# Fitting a nanobody to a helix and strand of TusB

The target, the sulfurtransferase complex subunit TusB from Gammaproteobacteria, poses a mixed chemical problem. The site includes a partly hydrophobic helix, where nonpolar surface can be buried, and a strand, whose backbone needs precisely placed hydrogen-bond partners. A nanobody must accommodate both at once. All structures and outcomes here are computed, and no binding has been measured.

Target sequence: MILHTINKPAALRLCEKLIQADDQVILIEEGVYLANTDMPGEVSVICTDAMARGWDVGDVKQIDYAEFVSLTVQAEKVCNWF

Starting nanobody: QVQLVESGGGSVQAGGSLRLSCAASGSDIIIEAGGWYRQAPGKQRELVAAIIRSGITYYADFVKGRFTISRDNAKNTVYLQMNSLKPEDTAVYYCKALIAYRADHMEGDNYWGQGTQVTVSS

Backbone model:
Amino acid sequence: MILHTINKPAALRLCEKLIQADDQVILIEEGVYLANTDMPGEVSVICTDAMARGWDVGDVKQIDYAEFVSLTVQAEKVCNWF
Amino acid sequence: QVQLVESGGGSVQAGGSLRLSCAASGSDIIIEAGGWYRQAPGKQRELVAAIIRSGITYYADFVKGRFTISRDNAKNTVYLQMNSLKPEDTAVYYCKALIAYRADHMEGDNYWGQGTQVTVSS
Repeated sequence: MILHTINKPAALRLCEKLIQADDQVILIEEGVYLANTDMPGEVSVICTDAMARGWDVGDVKQIDYAEFVSLTVQAEKVCNWF
Repeated sequence: QVQLVESGGGSVQAGGSLRLSCAASGSDIIIEAGGWYRQAPGKQRELVAAIIRSGITYYADFVKGRFTISRDNAKNTVYLQMNSLKPEDTAVYYCKALIAYRADHMEGDNYWGQGTQVTVSS
């Protein structure tokens, strides 16, 4: 299980075939625009980034940056798609 | 090969302070994220605090402002300053670090330290 971090919609094309169903995906910055779209993996979105952009994330799990830090350190492996 | 070297543990009376250090050995590496876990006898290992390279931090609720995590990028070291220690803080403290190479901005792997005992007597 890998933690994937995506910071913009365009980065999805680099990683979408590499994300497994049980991997975690964290949407940060402009990556929040991928929330409530068809995404691989277990998706969470940074609440403050979505609020700052006025983006409706639907039922996607919302986390803050402190939780993002905790998830990053807890992961066995991290891949950043920026 | 990356190794994490922990130091700073020991025995202290309640109300005292200790500073834990976790140094990552190796050249051409970066600590992308570092953290401290603790495990008391008969309990599950639990995350205490974490910090990423940008400086954003996480603290467990039981810390309540008593501990401060920090990092020194030049020394590849993560610190946990523990103040106002209580007997319930007695545990083995483990460093965990997500290590990346500068040329590989896409991936990082986590490594564990050996653990250091912290004992707080009343």

Numbering runs sequentially along each chain, without an antibody numbering scheme. Substitutions are always in the binder, and each trial is compared with the working design, the best so far.

At the start, binder Leu47 in the framework and Ala50, Ile52, Ile56 and Tyr58 in CDR2 cover the target helix from Tyr65 to Gln74. CDR3 follows the target's next loop and strand, hydrogen-bonding to the backbone of Glu76, Val78 and Asn80.

## Trial 1: G35S and Y58T

Gly35 in CDR1 grazes target Val73, while Tyr58 lies against target Val69 and Ser70. Predicted binding is reduced, and the starting design stays. No reliable pose emerges. Threonine may cover too little of the helix, or serine may crowd it.

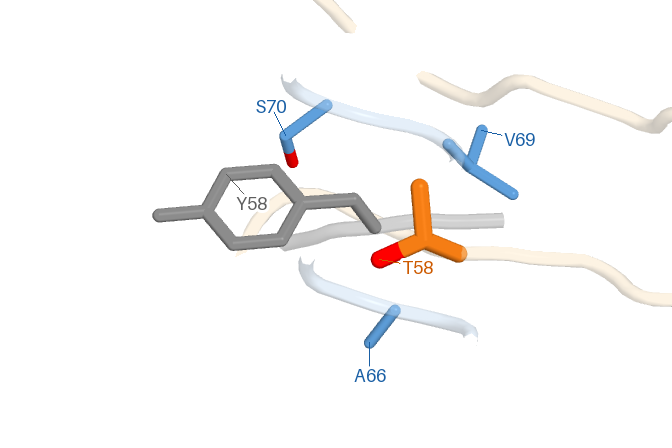
Y58T beside target Ala66, Val69 and Ser70, with the old side chain gray, the new one orange and target residues blue. Each close-up shows one of several predicted models, with close polar atoms joined by dashes; the text follows the consensus of the predictions, so the two can differ.

## Trial 2: I31S and M106R

Ile31 in CDR1 has no lasting target contact. Met106 in CDR3 pairs its backbone with target Asn80 and rests against Trp81. The variant outperforms in silico and becomes the working design.

Arg106 keeps those contacts and adds a hydrogen bond to the Asn80 backbone, while Ser31 stays off the target. Binder Tyr37 replaces Leu47 against target Val73. Arginine plausibly suits this spot because its long stem can cover an aromatic ring while its tip donates hydrogen bonds.

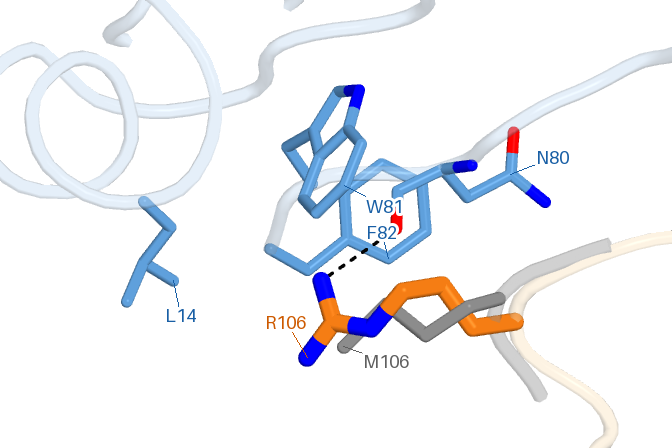
M106R with target Leu14, Asn80, Trp81 and Phe82.

## Trial 3: I52Y and I56K

Both isoleucines touch target Val69, and Ile56 also meets Tyr65. The pair is predicted to be severely damaging and is dropped. The complex cannot be modelled with confidence, perhaps because a bulky ring or a charge fits this hydrophobic patch poorly.

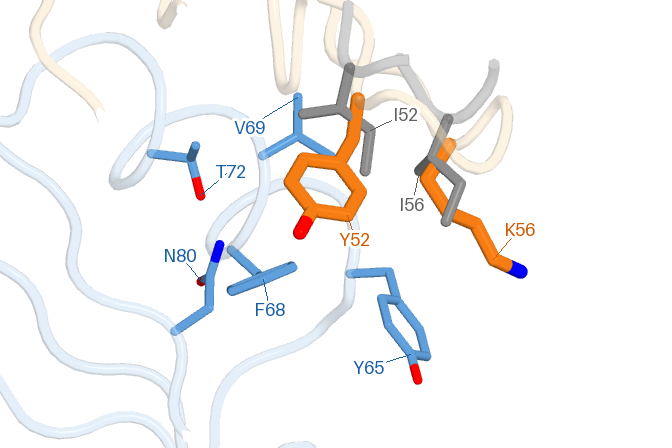
I52Y and I56K with target Tyr65, Phe68, Val69, Thr72 and Asn80.

## Trial 4: T57L and R106H

Thr57 in CDR2 only brushes target Ala66 and Val69, whereas Arg106 engages Asn80 and Trp81. This variant is expected to be a much weaker binder and is set aside. Its placement is uncertain. Histidine lacks arginine's reach, but Leu57 could also be responsible.

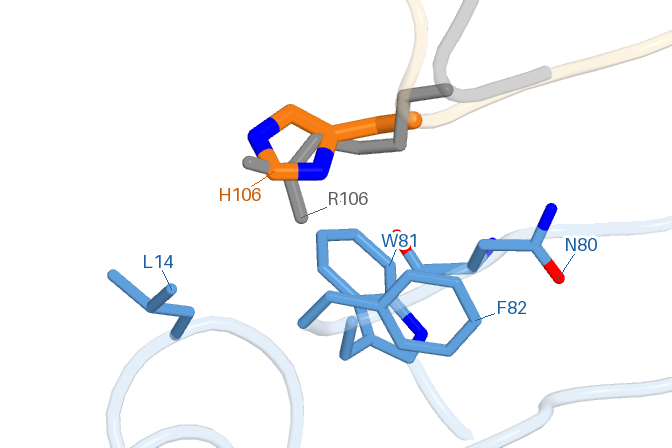
R106H with target Leu14, Asn80, Trp81 and Phe82.

## Trial 5: K96L and D109L

In CDR3, Lys96 hydrogen-bonds to the backbone of target Val73 and Gln74, and Asp109 forms a salt bridge with target Lys77. The change is computed to be highly unfavorable, so both residues stay. No dependable pose results. Carbonyls at the end of a helix lack partners within it, and leucine cannot supply one as lysine does.

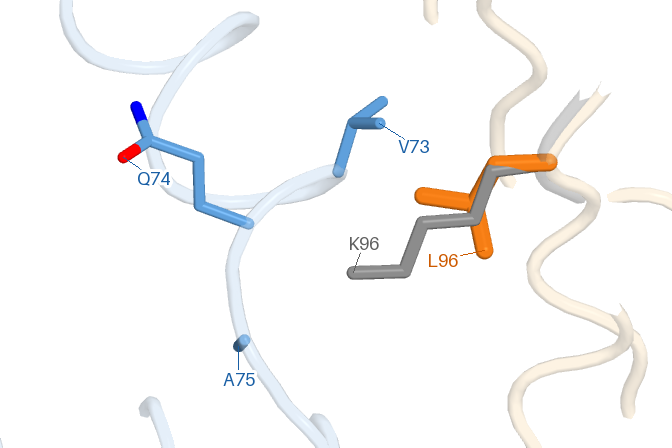
K96L, with the variant laid onto the earlier design's pose, near target Val73, Gln74 and Ala75.

## Trial 6: G34S

Gly34 in CDR1 makes glancing contact with target Val73. Serine is predicted to be tolerated but brings no clear gain and is not kept.

Ser34 is just as marginal. Binder Glu32 gains a hydrogen bond to target Asn80, and Ala33 reaches Thr72 and Val73. Meanwhile binder Tyr37, Lys96 and Asn110 each give up a contact, so gains and losses may cancel.

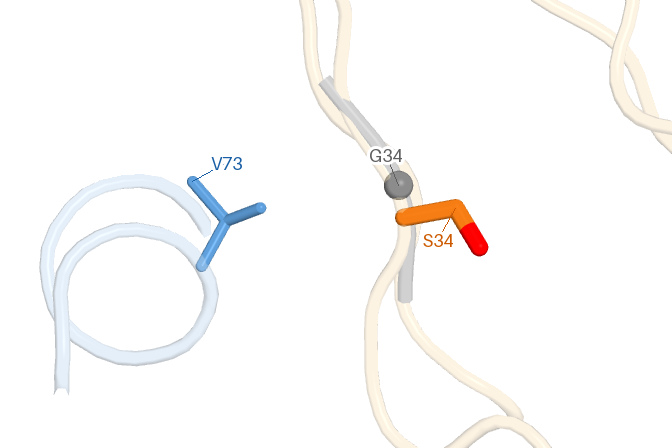
G34S beside target Val73.

## Trial 7: D109Y

This substitution removes Asp109's salt bridge with target Lys77. Predicted binding is improved, and Tyr109 enters the working design.

The ring lies along Lys77. Binder Leu47 and Asn110 now touch target Val73, while Tyr37 leaves it. Lysine has a substantial hydrocarbon stem, and covering it may be worth more than an ion pair that competes with water.

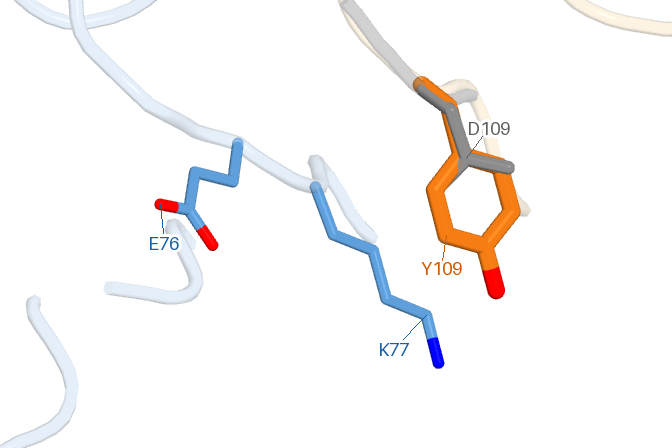
D109Y with target Glu76 and Lys77.

## Trial 8: E32Q, D104N, H105L and G108A

Glu32 in CDR1 and Asp104 in CDR3 hold no consistent target contacts. His105 skims target Asn80, and Gly108 pairs its backbone with Val78. The set is predicted to be advantageous, and all four carry forward.

Gln32 and the Leu105 backbone now hydrogen-bond to Asn80. Ala108 preserves the Val78 pairing, Asn104 stays free, and binder Glu107 loses touch with target Cys79. Better polar contact around Asn80 may explain the gain, though no substitution is isolated.

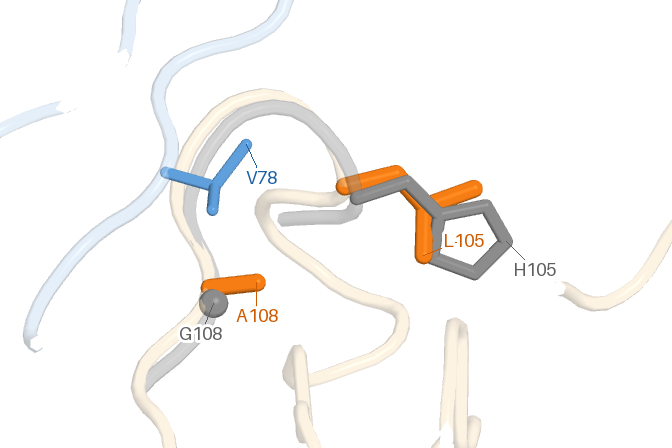
G108A and H105L with target Val78.

## Trial 9: A50V and Y58I

Ala50 sits against target Val73, and Tyr58 now spans Ala66, Val69 and Ser70. The variant underperforms badly in silico and is discarded. It has no trustworthy pose. Valine may overfill the space beside Val73, or isoleucine may be a poor replacement for a broad ring.

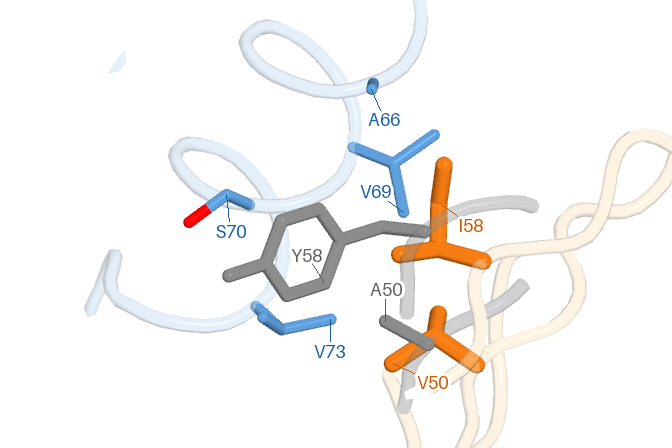
Y58I and A50V with target Ala66, Val69, Ser70 and Val73.

## Trial 10: Q32I, I52L and K96W

Gln32 bonds to target Asn80, Ile52 touches Val69, and Lys96 binds carbonyls at the helix end. Predicted binding is sharply reduced, leaving the working design as it is.

The pose shifts. Ile32 scarcely reaches Asn80, Leu52 moves to Tyr65, and Trp96 contacts Val69, Thr72 and Val73 without lysine's hydrogen bonds. Binder Leu47 and Ala50 both leave Val73. The new nonpolar contacts apparently cannot repay what is lost.

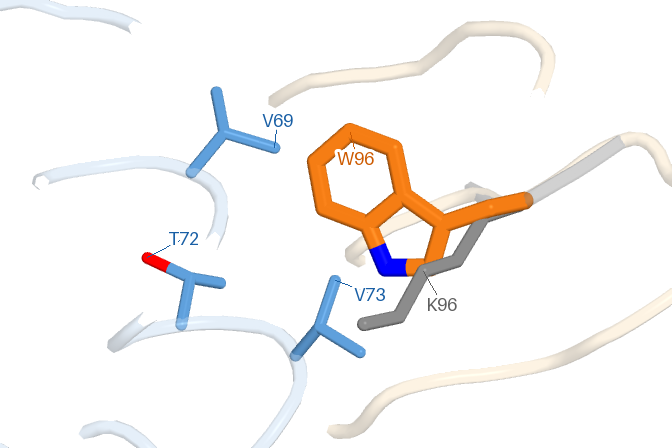
K96W, with the old binder laid onto the new pose, near target Val69, Thr72 and Val73.

## Trial 11: G34N, Y58L, K96P and Y109K

Gly34 lies at the edge of target Val73, Tyr58 and Lys96 hold the helix, and Tyr109 both covers and hydrogen-bonds to Lys77. The combination is computed to be strongly unfavorable and is rejected. No credible complex emerges. Proline cannot donate lysine's hydrogen bonds, and Lys109 may repel target Lys77, but the causes cannot be separated.

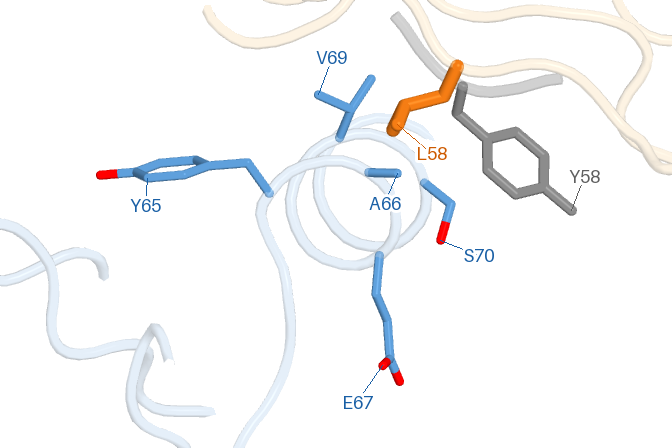
Y58L, with the variant laid onto the earlier design's pose, near target Tyr65, Ala66, Glu67, Val69 and Ser70.

## Trial 12: S31V, Q32E, R53S and A103S

Ser31, Arg53 in CDR2 and Ala103 in CDR3 make no persistent target contact, while Gln32 bonds to target Asn80. Predicted binding is essentially unchanged, and none is adopted.

Glu32 keeps the hydrogen bond, and the other three remain off the target. Binder Ile52 gains target Thr72, while Leu105 loses its Asn80 bond. Position 32 seems to accept either amide or acid.

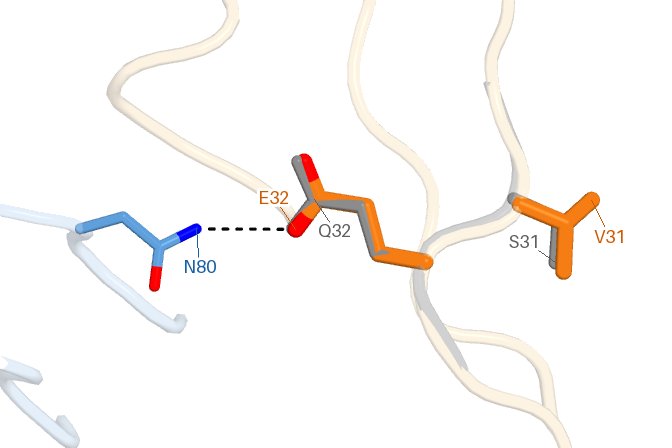
Q32E and S31V with target Asn80.

## Trial 13: T57N, K96R, R106G and A108L

Thr57 lightly touches the helix, and Lys96 bonds to its end. Arg106 and Ala108 pair with target Asn80 and Val78, respectively. A far weaker binder is expected, so the working design stands. The pose is unresolved. Glycine removes the side chain covering target Trp81, and even arginine may not reproduce Lys96's geometry.

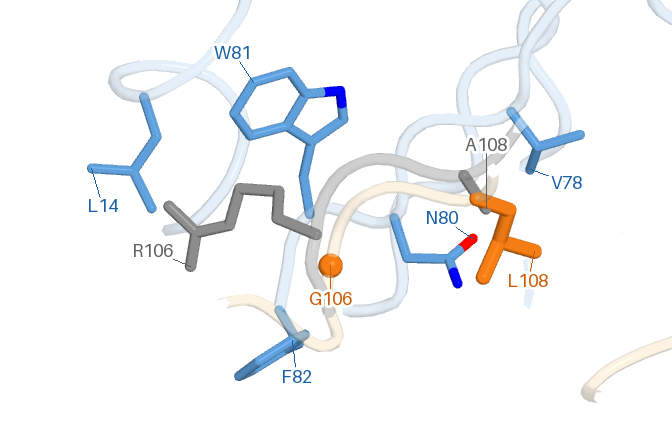
R106G and A108L with target Leu14, Val78, Asn80, Trp81 and Phe82.

## Trial 14: S31V and I56G

Ser31 is away from the interface, and Ile56 rests on target Tyr65 and Val69. The variant underperforms in silico and is not retained.

Val31 remains free, and Gly56 hardly meets either partner. Binder Ile52 and Ser54 pick up contacts with Tyr65, while Arg106 loses its extra bond to Asn80. Since Val31 appeared in the neutral trial 12, lost nonpolar surface at position 56 is the likelier cause.

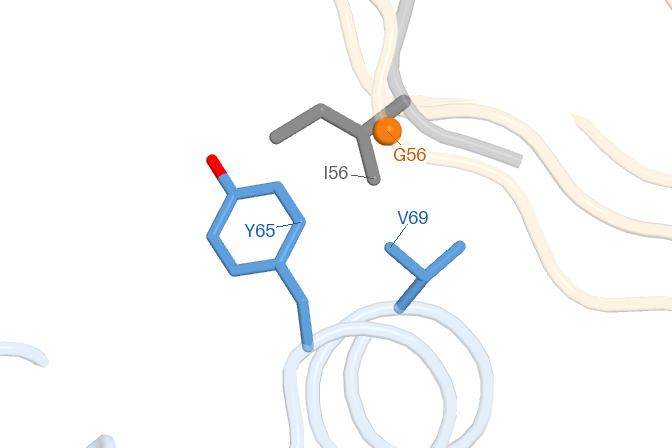
I56G with target Tyr65 and Val69.

## Trial 15: A50I, I52V and L105T

Ala50 contacts target Val73, Ile52 contacts Val69, and the Leu105 backbone bonds to Asn80. These substitutions are predicted to be very damaging and are left behind. No convincing pose is found. As in trial 9, a larger residue at position 50 may crowd the helix, though it again has company.

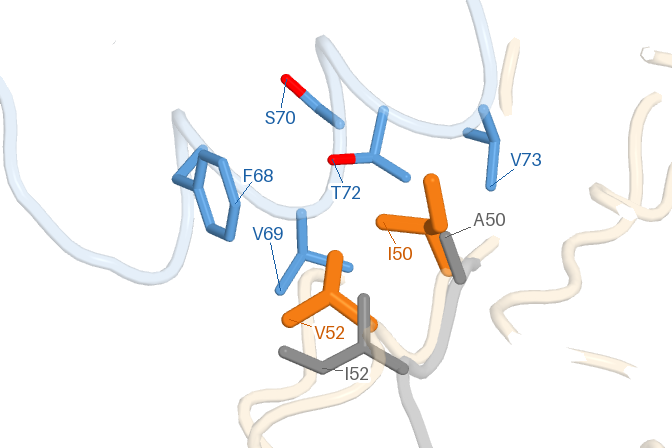
I52V and A50I, with the variant laid onto the earlier design's pose, near target Phe68, Val69, Ser70, Thr72 and Val73.

## Trial 16: I56D, A108K, Y109L and N110T

Ile56 covers target Tyr65 and Val69, Ala108 pairs with Val78, and Tyr109 engages Lys77. Asn110 in CDR3 bonds to the backbone of Thr72, Ala75 and Glu76. Predicted binding is greatly reduced, and the set is dropped.

Asp56 makes only faint contact. Lys108 keeps its backbone pairing, and Leu109 touches Lys77 without a hydrogen bond. Thr110 bonds only to Glu76, and binder Gln32 and Leu105 lose their Asn80 bonds. A thinner polar network and a charge beside the hydrophobic patch probably both contribute.

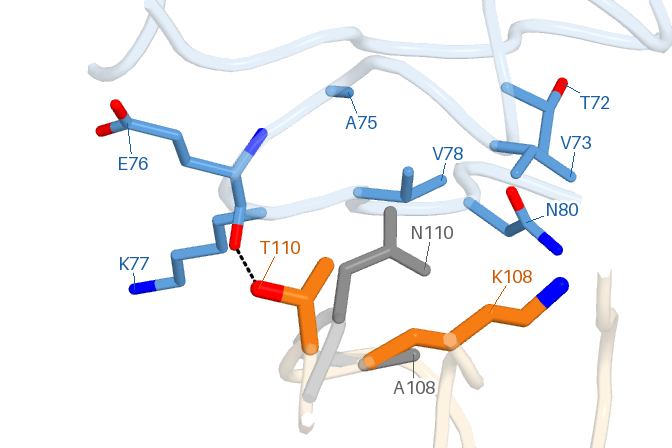
N110T and A108K with target Thr72, Val73, Ala75, Glu76, Lys77, Val78 and Asn80.

## Trial 17: R106Y and Y109K

Arg106 holds target Asn80 and Trp81, and Tyr109 holds Lys77. The pair is computed to be markedly unfavorable, so neither is kept.

Tyr106 retains only the backbone pairing with Asn80, and binder Leu105 loses its bond there. Lys109 is barely within reach of Glu76 and Lys77. Both positions give up side-chain contacts, and like charges may add to the cost.

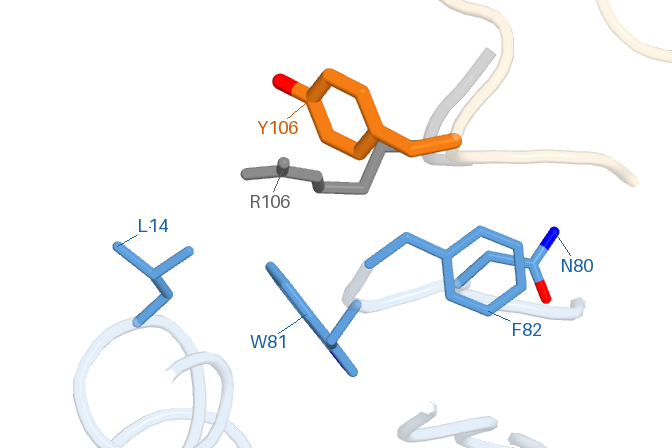
R106Y with target Leu14, Asn80, Trp81 and Phe82.

## Trial 18: I56P, Y101S and E107Y

Ile56 touches target Tyr65 and Val69, Tyr101 in CDR3 has no stable partner, and Glu107 forms a salt bridge with Lys77. The variant is expected to be a stronger binder and becomes the working design.

Tyr107 spreads across target Lys77, Cys79 and Trp81. Pro56 keeps contact with Tyr65, Ser101 stays free, and binder Ile52 gains Thr72. As in trial 7, aromatic coverage may outweigh a salt bridge, although three substitutions share this result.

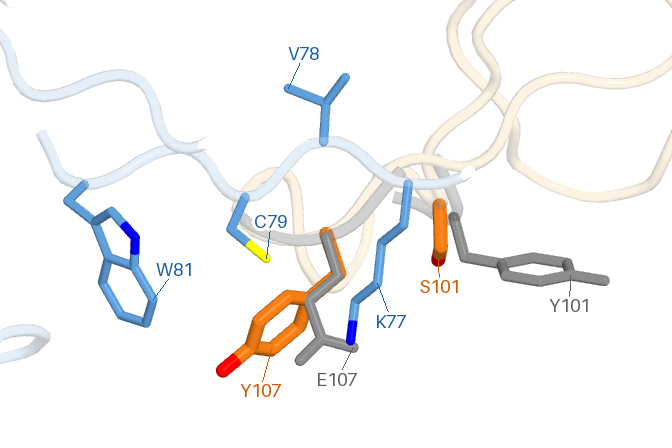
E107Y and Y101S with target Lys77, Val78, Cys79 and Trp81.

## What this target wants from a binder

The design from trial 18 is the best overall, with a confidently modelled interface and much better predicted binding than the start. It carries I31S, E32Q, I56P, Y101S, D104N, H105L, M106R, E107Y, G108A and D109Y.

Final sequence: QVQLVESGGGSVQAGGSLRLSCAASGSDIISQAGGWYRQAPGKQRELVAAIIRSGPTYYADFVKGRFTISRDNAKNTVYLQMNSLKPEDTAVYYCKALIASRANLRYAYNYWGQGTQVTVSS

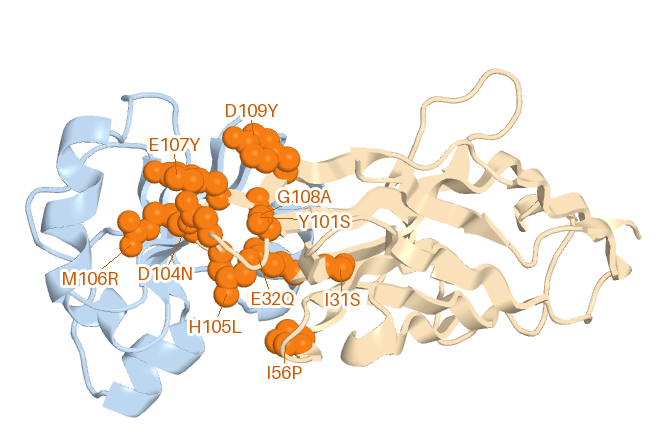
The final complex, with the target pale blue, the binder pale orange and side chains that differ from the start as orange spheres.

Along the helix, the predictions favor a close, largely nonpolar fit: binder Leu47 and a small Ala50 at target Val73, Ile52 at Val69, proline or isoleucine at position 56 by Tyr65, and the broad Tyr58 ring. At the helix end, they favor Lys96 and Asn110 as hydrogen-bond donors to the target backbone.

Along the strand, they favor preserved backbone pairing, Leu98 against target Val78, a small residue at 108, Arg106 against Asn80 and Trp81, and a polar residue at 32. Tyrosines at 107 and 109 are preferred to acids beside target Lys77.

The predictions argue against enlarging Ala50, replacing Tyr58, Lys96 or Arg106, putting glycine or a charge at 56, and placing lysine at 109. These cautions come from combined substitutions, so each is an inference about the individual position.